Side-chain chemistry at the interface of a minibinder and a maltogenic amylase-like domain

An exposed face of β-strands poses a mixed chemical problem. At this site, on the maltogenic amylase-like C-terminal domain-containing protein of Thermobifida cellulosilytica, aromatic and aliphatic side chains lie among charged residues and loop backbone. A binder must cover the nonpolar surface while offering partners to the polar groups it shields from water. All structures and outcomes described here were computed with a structural model, and remain plausible but untested predictions.

Target sequence: MIGVRREHPAFGVGDYTELDSSNPSVLAFARRHATPEGEDVVVCVNNLSRFPQPVEVRLPAREGDVPVELTGGVAFPAVGEQALYRLTLPGYGFYWFAIRSSEVTP

Starting binder sequence: QNDDDEKEIIKLFKKITRLLFKIMNGDGGDIEELIRELIKPIKKLLKIVEKNPGSDLAIHAIRFLNQLFYFFFFFKKHQ

Predicted structure:
């Protein structure tokens, strides 16, 4: 019965934040939560417009972190300086990224 | 209609998302009040969907709502 300890104290309620977005048609937000292995971050970037939109988003990540796009399981370019991340999304397009912060050794 | 509906949907998406942030983070006071505040923007969104059946706009609106529900209520990272 290792099943799910969905309410494990270290698991807690995740933090939900809106991310800085350079484009008002693009809504970006993140959820982060602590795990026994470190911190899991999921980022959602949504183009709310029917037109293709460029955006620069400040990710809750450190330089060198590699976002993994969840739909295809594809690693995206590593996060650069100041955690600024440039994307172009098709109309009504979106990305879901998983970003695993560095391991925390007990 | 097209441009106005799209502008309204963008505004509604932001409002719904921000209310959900307050609810899930436990900040912003009375949770029952915040949940009630969701009713109106969700109803407005659904009216736009009903007005534009089968349109790309309507499909997008439903898809975004589904994404929000998954993002806030179904987060499987340990399976």

The 79-residue binder met the target mainly through its first and third helices and the loop after the third. Each variant was built on, and compared with, the best design up to that point, called the working design. All mutations were in the binder.

N2→D altered a loop residue that only grazed target R50. The mutation was predicted to leave binding about as it was, and was not kept. The aspartate made no lasting contact, although binder E6 now packed on target R50 and binder Y70 on target W96. A negative charge this far out apparently added little.

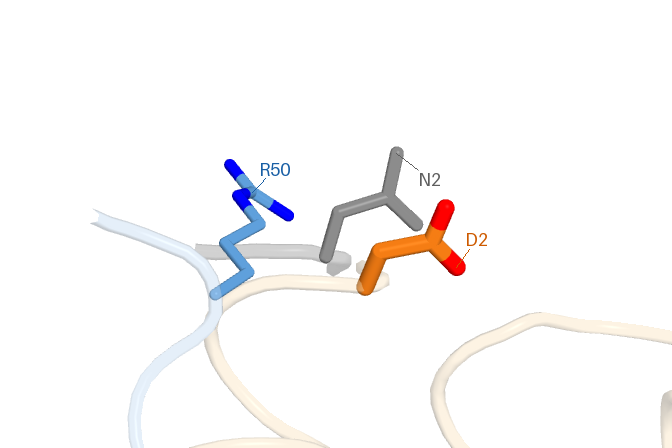
N2→D near target R50, with the old side chain in gray, the new one in orange and target residues in blue, as in all close-ups. Here and below, any dashes link polar atoms that lie close in one sampled model; the text follows the consensus of the predictions, so the two can differ.

N25→W replaced a first-helix residue that packed on target Y16 and hydrogen-bonded to its backbone. Compared with the working design, it produced equivalent predicted binding and was set aside. The binder adopted a different pose, with the tryptophan against target Y16, F29, A30, R31, V42, C44 and W96. The indole had found a largely nonpolar patch, but in another arrangement that offered no net advantage.

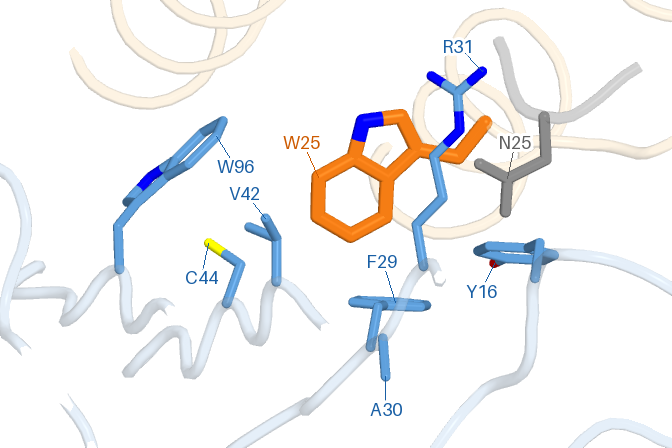
N25→W with target Y16, F29, R31 and W96, the old binder laid onto the new pose.

K14→V + Q67→N + F72→H changed a lysine bonded to the backbone of target P24, a glutamine resting on target F94 and a phenylalanine against target Y16. The expected effect on affinity was detrimental. The valine and asparagine hardly reached the target, while the histidine hydrogen-bonded to target Y16 and, through its backbone, to target R31. Binder F21 and F64 also lost some packing. Shorter side chains may have loosened the fit, but no single mutation could be blamed.

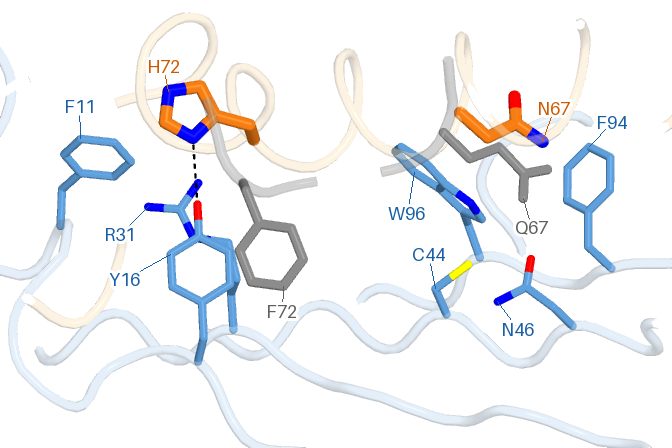
F72→H and Q67→N with target Y16, R31, F94 and W96.

Q67→E + F71→W + F75→Y again altered the glutamine on target F94, along with two phenylalanines. Binder F71 had packed on target Y16, F29, A30, R31 and W96, with a backbone hydrogen bond to R31, and binder F75 had rested on that same arginine. The set weakened predicted binding. The tryptophan lay on target F29, V42, C44 and W96 without the backbone bond, the tyrosine touched target R31 and V42, and the glutamate only brushed target F94. Larger rings, or a charge beside an aromatic surface, may have fitted poorly.

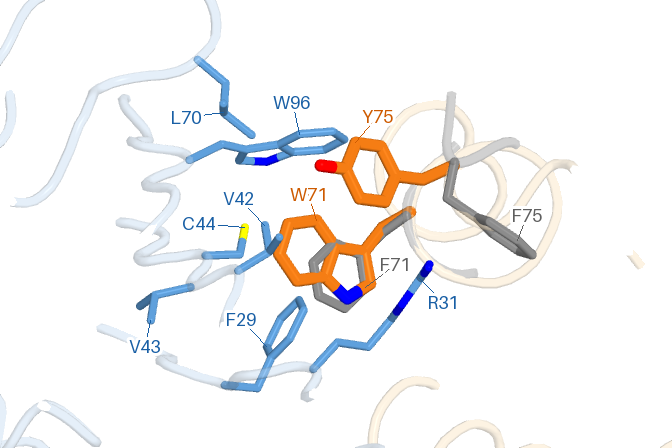
F71→W and F75→Y with target F29, R31, V42 and W96, the old binder laid onto the new pose.

F71→M alone replaced the ring spanning target Y16, F29, A30, R31 and W96. It gave modelled binding equivalent to that of the working design and was not retained. The methionine packed on target F29, R31, V42 and W96 and made a backbone hydrogen bond to target Y16. Binder Y70 gained contact with target W96, while binder F75 left target R31. Position 71 therefore seemed not to need an aromatic ring, since a flexible nonpolar chain served as well.

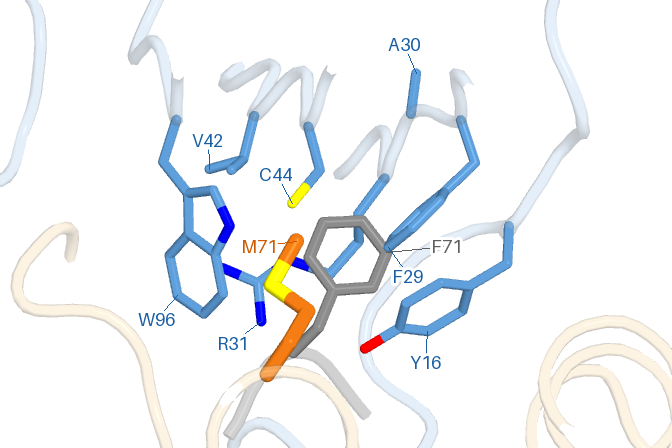
F71→M with target Y16, F29, R31, V42 and W96.

I10→F enlarged a first-helix residue that packed on target L48. Its predicted effect on affinity was unfavorable. The ring still met that leucine, but binder E6 lost its hydrogen bond to the backbone of target R50, and binder F64 exchanged target N46 for L27. The added bulk probably disturbed neighboring contacts without finding new surface of its own.

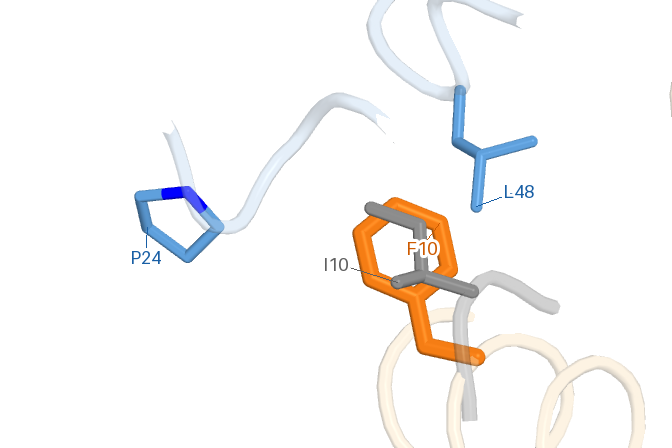
I10→F with target P24 and L48.

E6→N + R18→T + N25→E changed three polar residues: binder E6 bonded to the backbone of target R50, binder R18 formed a salt bridge with target E18, and binder N25 bonded to the backbone of target Y16. Together they greatly weakened predicted binding, and the model could not place the binder reliably. Threonine cannot form the salt bridge, and glutamate lacks the donor group of asparagine, so lost polar pairing was a plausible cause.

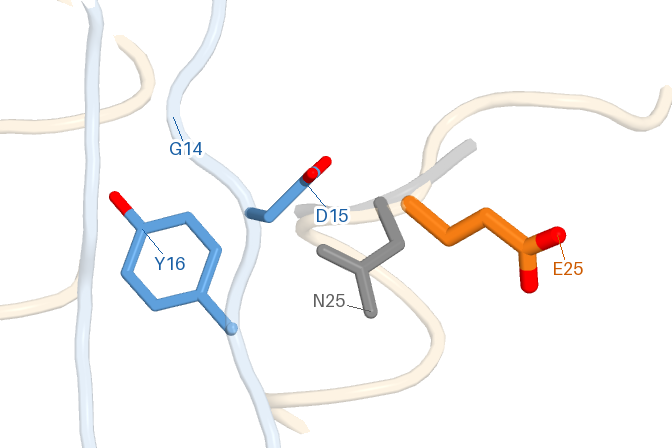
N25→E with target G14, D15 and Y16, the variant laid onto the earlier design's pose.

D56→Y + F71→N + F75→A altered an aspartate at the fringe of target Y92 and the two phenylalanines covering the region around target F29, R31 and W96. Against the working design, the variant produced far looser computed binding. No dependable complex emerged. A small amide and a methyl group would cover this patch poorly, although the tyrosine may also have contributed.

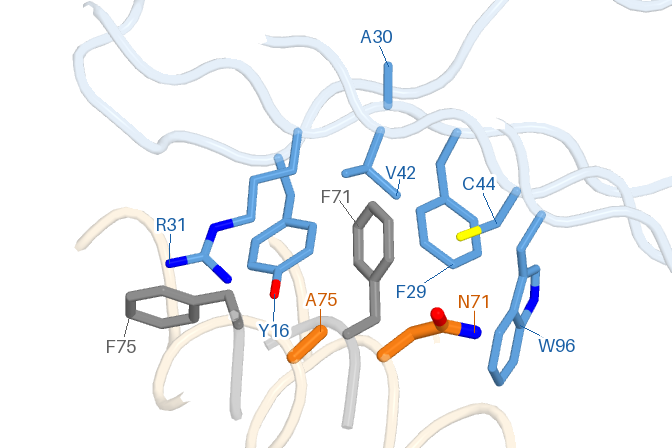
F71→N and F75→A with target Y16, F29, R31 and W96.

E6→R + F13→N + K14→M replaced first-helix residues touching target R50, L48 and P24, respectively. The expected effect on affinity was strongly detrimental, and the binder's position became uncertain. Likely liabilities included a positive charge facing target R50, a polar group beside target L48 and the loss of the lysine's hydrogen bond, but these were not separated.

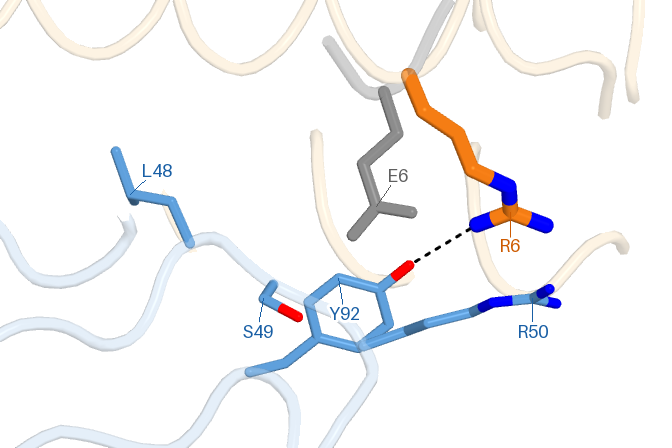
E6→R with target L48, S49, R50 and Y92.

Q67→P substituted the third-helix glutamine that lay on target F94. It was predicted to weaken binding severely, leaving no trustworthy pose. Proline lacks the backbone amide hydrogen that a helix requires, and it probably distorted a segment bearing many of the binder's contacts.

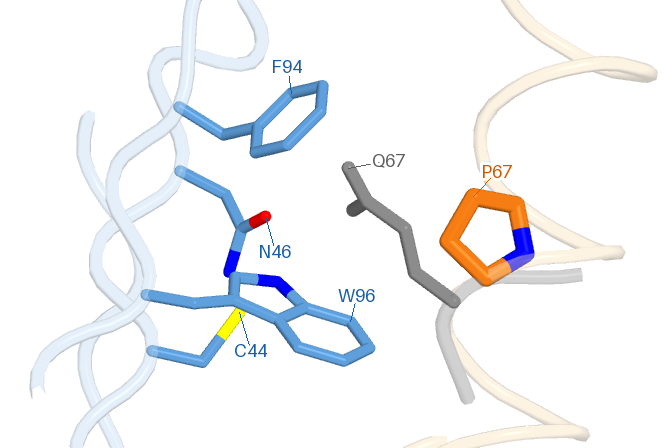
Q67→P with target C44, N46, F94 and W96.

I10→L + R18→M + F75→R changed the residues paired with target L48, E18 and R31, respectively. Relative to the working design, modelled binding was much looser, and no arrangement of the two proteins was well supported. Methionine could not maintain the salt bridge, and the new arginine may have been repelled by target R31. The part played by the conservative leucine substitution remained unknown.

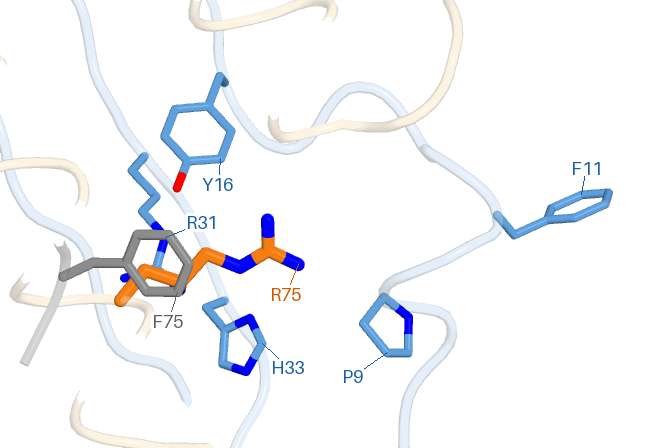
F75→R with target Y16, R31 and H33.

F72→Y added a hydroxyl to the ring that packed on target Y16. The computed effect on affinity was adverse. The tyrosine held no stable contact, and binder T17, F21 and F64 lost packing on target F29, E18 and N46, respectively, although binder E6 gained contacts with target R50 and Y92. The hydroxyl may have been hard to accommodate, drawing the ring away from its partner.

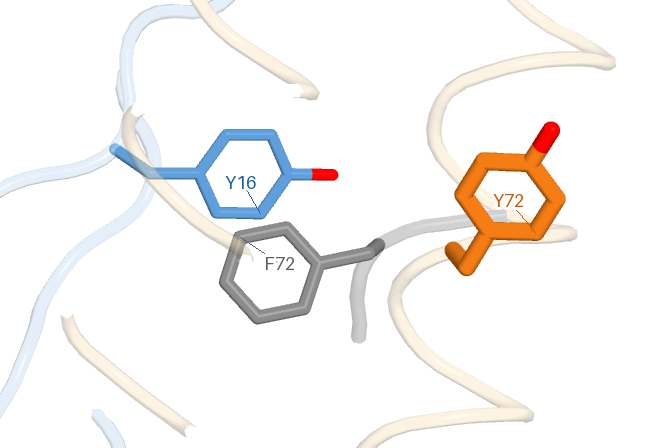
F72→Y with target Y16.

F71→V + F75→M + K76→P replaced the phenylalanine spread between target Y16 and W96, the phenylalanine on target R31 and a loop lysine with no persistent contact. The combination strengthened predicted binding and became the working design. The valine packed on target F29, C44 and W96, the methionine reached target R31, V42 and W96, and the backbone at binder positions 75 and 76 hydrogen-bonded to target R31. Binder E6 and L57 engaged target Y92, while binder F13 left target L48. A smaller residue at 71 may have made room for methionine, with proline steadying the loop, but the gain could be assigned only to the set.

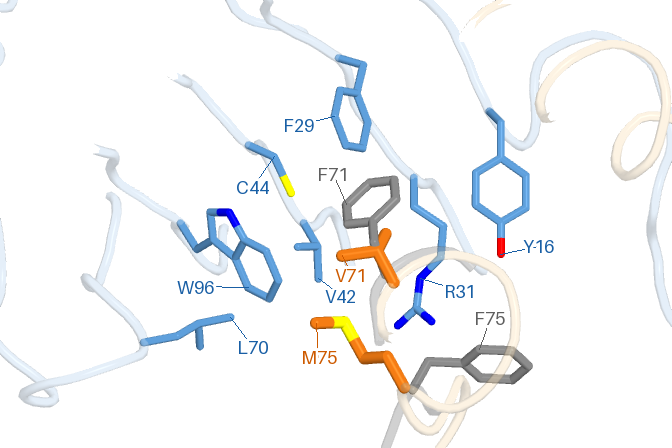
F71→V and F75→M with target F29, R31, V42, C44 and W96.

D3→R + M75→S + H78→N, made on this new background, altered an aspartate salt-bridged to target R50, the methionine on target R31, V42 and W96, and a histidine skimming target H33 and T35. Compared with the working design, predicted binding was far looser, with no reliable pose. Charge reversal opposite target R50 and the loss of nonpolar cover at binder position 75 were both credible explanations.

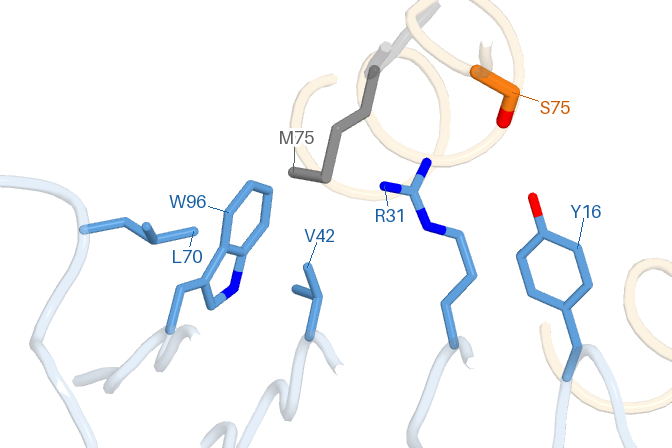
M75→S with target R31, V42 and W96, the variant laid onto the earlier design's pose.

I10→V + N25→D + K77→P changed residues lying on target L48, Y16 and H33, respectively. The expected effect on affinity was severely detrimental, and the model did not settle on a complex. Aspartate could not donate a hydrogen bond as asparagine can, and would sit near target D15. A shorter side chain at 10 or a second consecutive proline might equally have mattered.

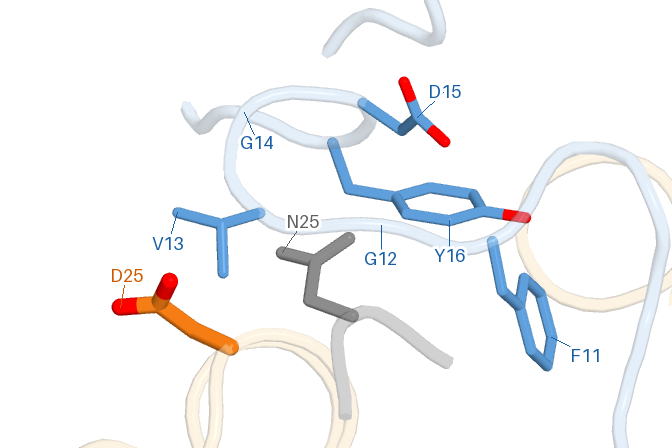
N25→D with target G14, D15 and Y16.

E6→G + M24→Q + R63→H affected three well-connected residues. Binder E6 by then had a salt bridge to target R50 and hydrogen bonds to target S49, R50 and Y92. Binder M24 packed on target F11 and Y16, and binder R63 lay on target F94 while bonding to the backbone of target Y92. The set sharply weakened modelled binding, and the pose was left in doubt. Glycine removed the side chain at the center of a polar network and also favors helices poorly, though the other mutations could have shared responsibility.

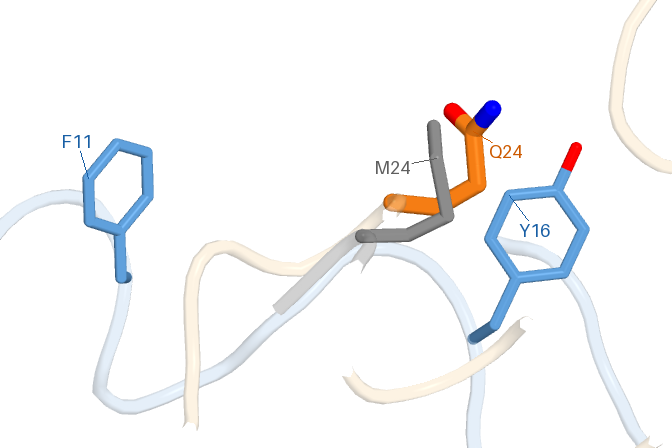
M24→Q with target F11 and Y16.

T17→M lengthened a small first-helix residue seated on target L27 and F29. It produced much looser predicted binding than the working design. The methionine kept both partners and added target E18. Binder I10, F13 and K14 also gained packing, whereas binder H60 lost target L48. These contacts did not explain so large a decline, though the longer chain may have crowded a snug position.

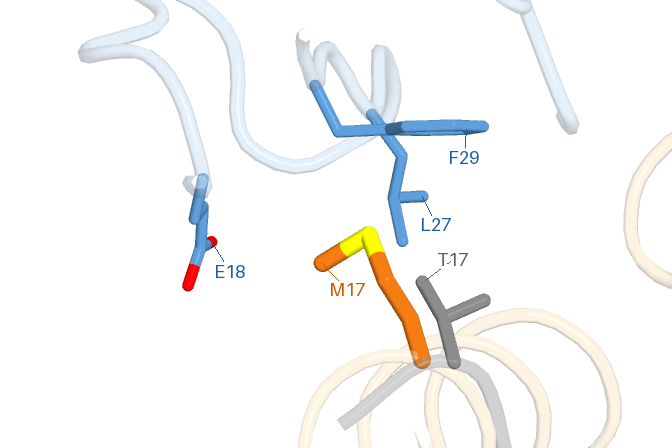
T17→M with target E18, L27 and F29.

F21→I replaced a ring that packed on target Y16, T17, E18 and F29. The predicted effect on affinity was beneficial, and the mutation was kept. The isoleucine retained target Y16, T17 and E18 but no longer touched F29. No new contact accounted for the gain; a compact, branched side chain may simply have sat more easily against this strand.

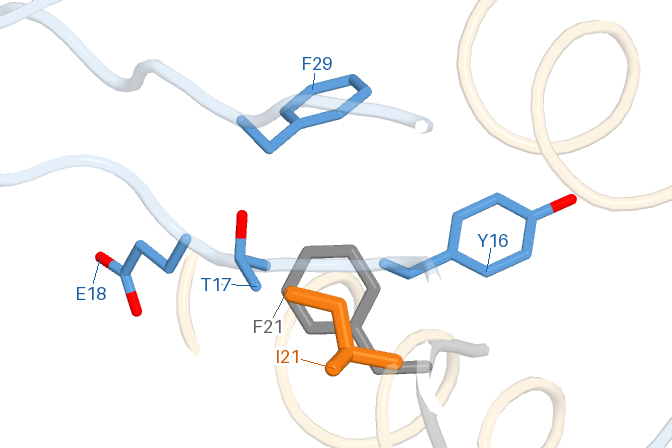
F21→I with target Y16, T17, E18 and F29.

The best design overall thus carried F21→I + F71→V + F75→M + K76→P. Its predicted binding was far better than that of the starting design, and its interface was modelled with confidence.

Final binder sequence: QNDDDEKEIIKLFKKITRLLIKIMNGDGGDIEELIRELIKPIKKLLKIVEKNPGSDLAIHAIRFLNQLFYVFFFMPKHQ

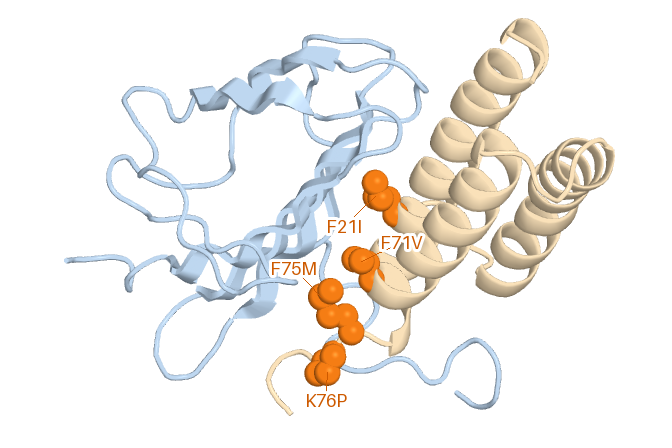
The final complex, with the target in pale blue, the binder in pale orange and the side chains that differ from the start as orange spheres.

For this target, the predictions favored nonpolar side chains of moderate size across the strands. These were isoleucine at binder position 10 on target L48, isoleucine at 21 on target Y16 to E18, and valine at 71 with methionine at 75 over target F29, V42, C44 and W96, accompanied by proline at 76 beside target R31. The small threonine at binder position 17 suited target L27 and F29, and phenylalanine was preferred to tyrosine at 72 against target Y16. Binder H60, F64, Q67 and L68 completed the packing.

Around this core, the predictions favored keeping binder D3 and E6 acidic opposite target R50, binder R18 paired with target E18, and binder K14, N25 and R63 bonded to target backbone, although most of that evidence came from combined mutations. They argued against added bulk at binder positions 10 and 17, proline within the third helix and, less directly, like charges facing target arginines or small polar residues at binder positions 71 and 75.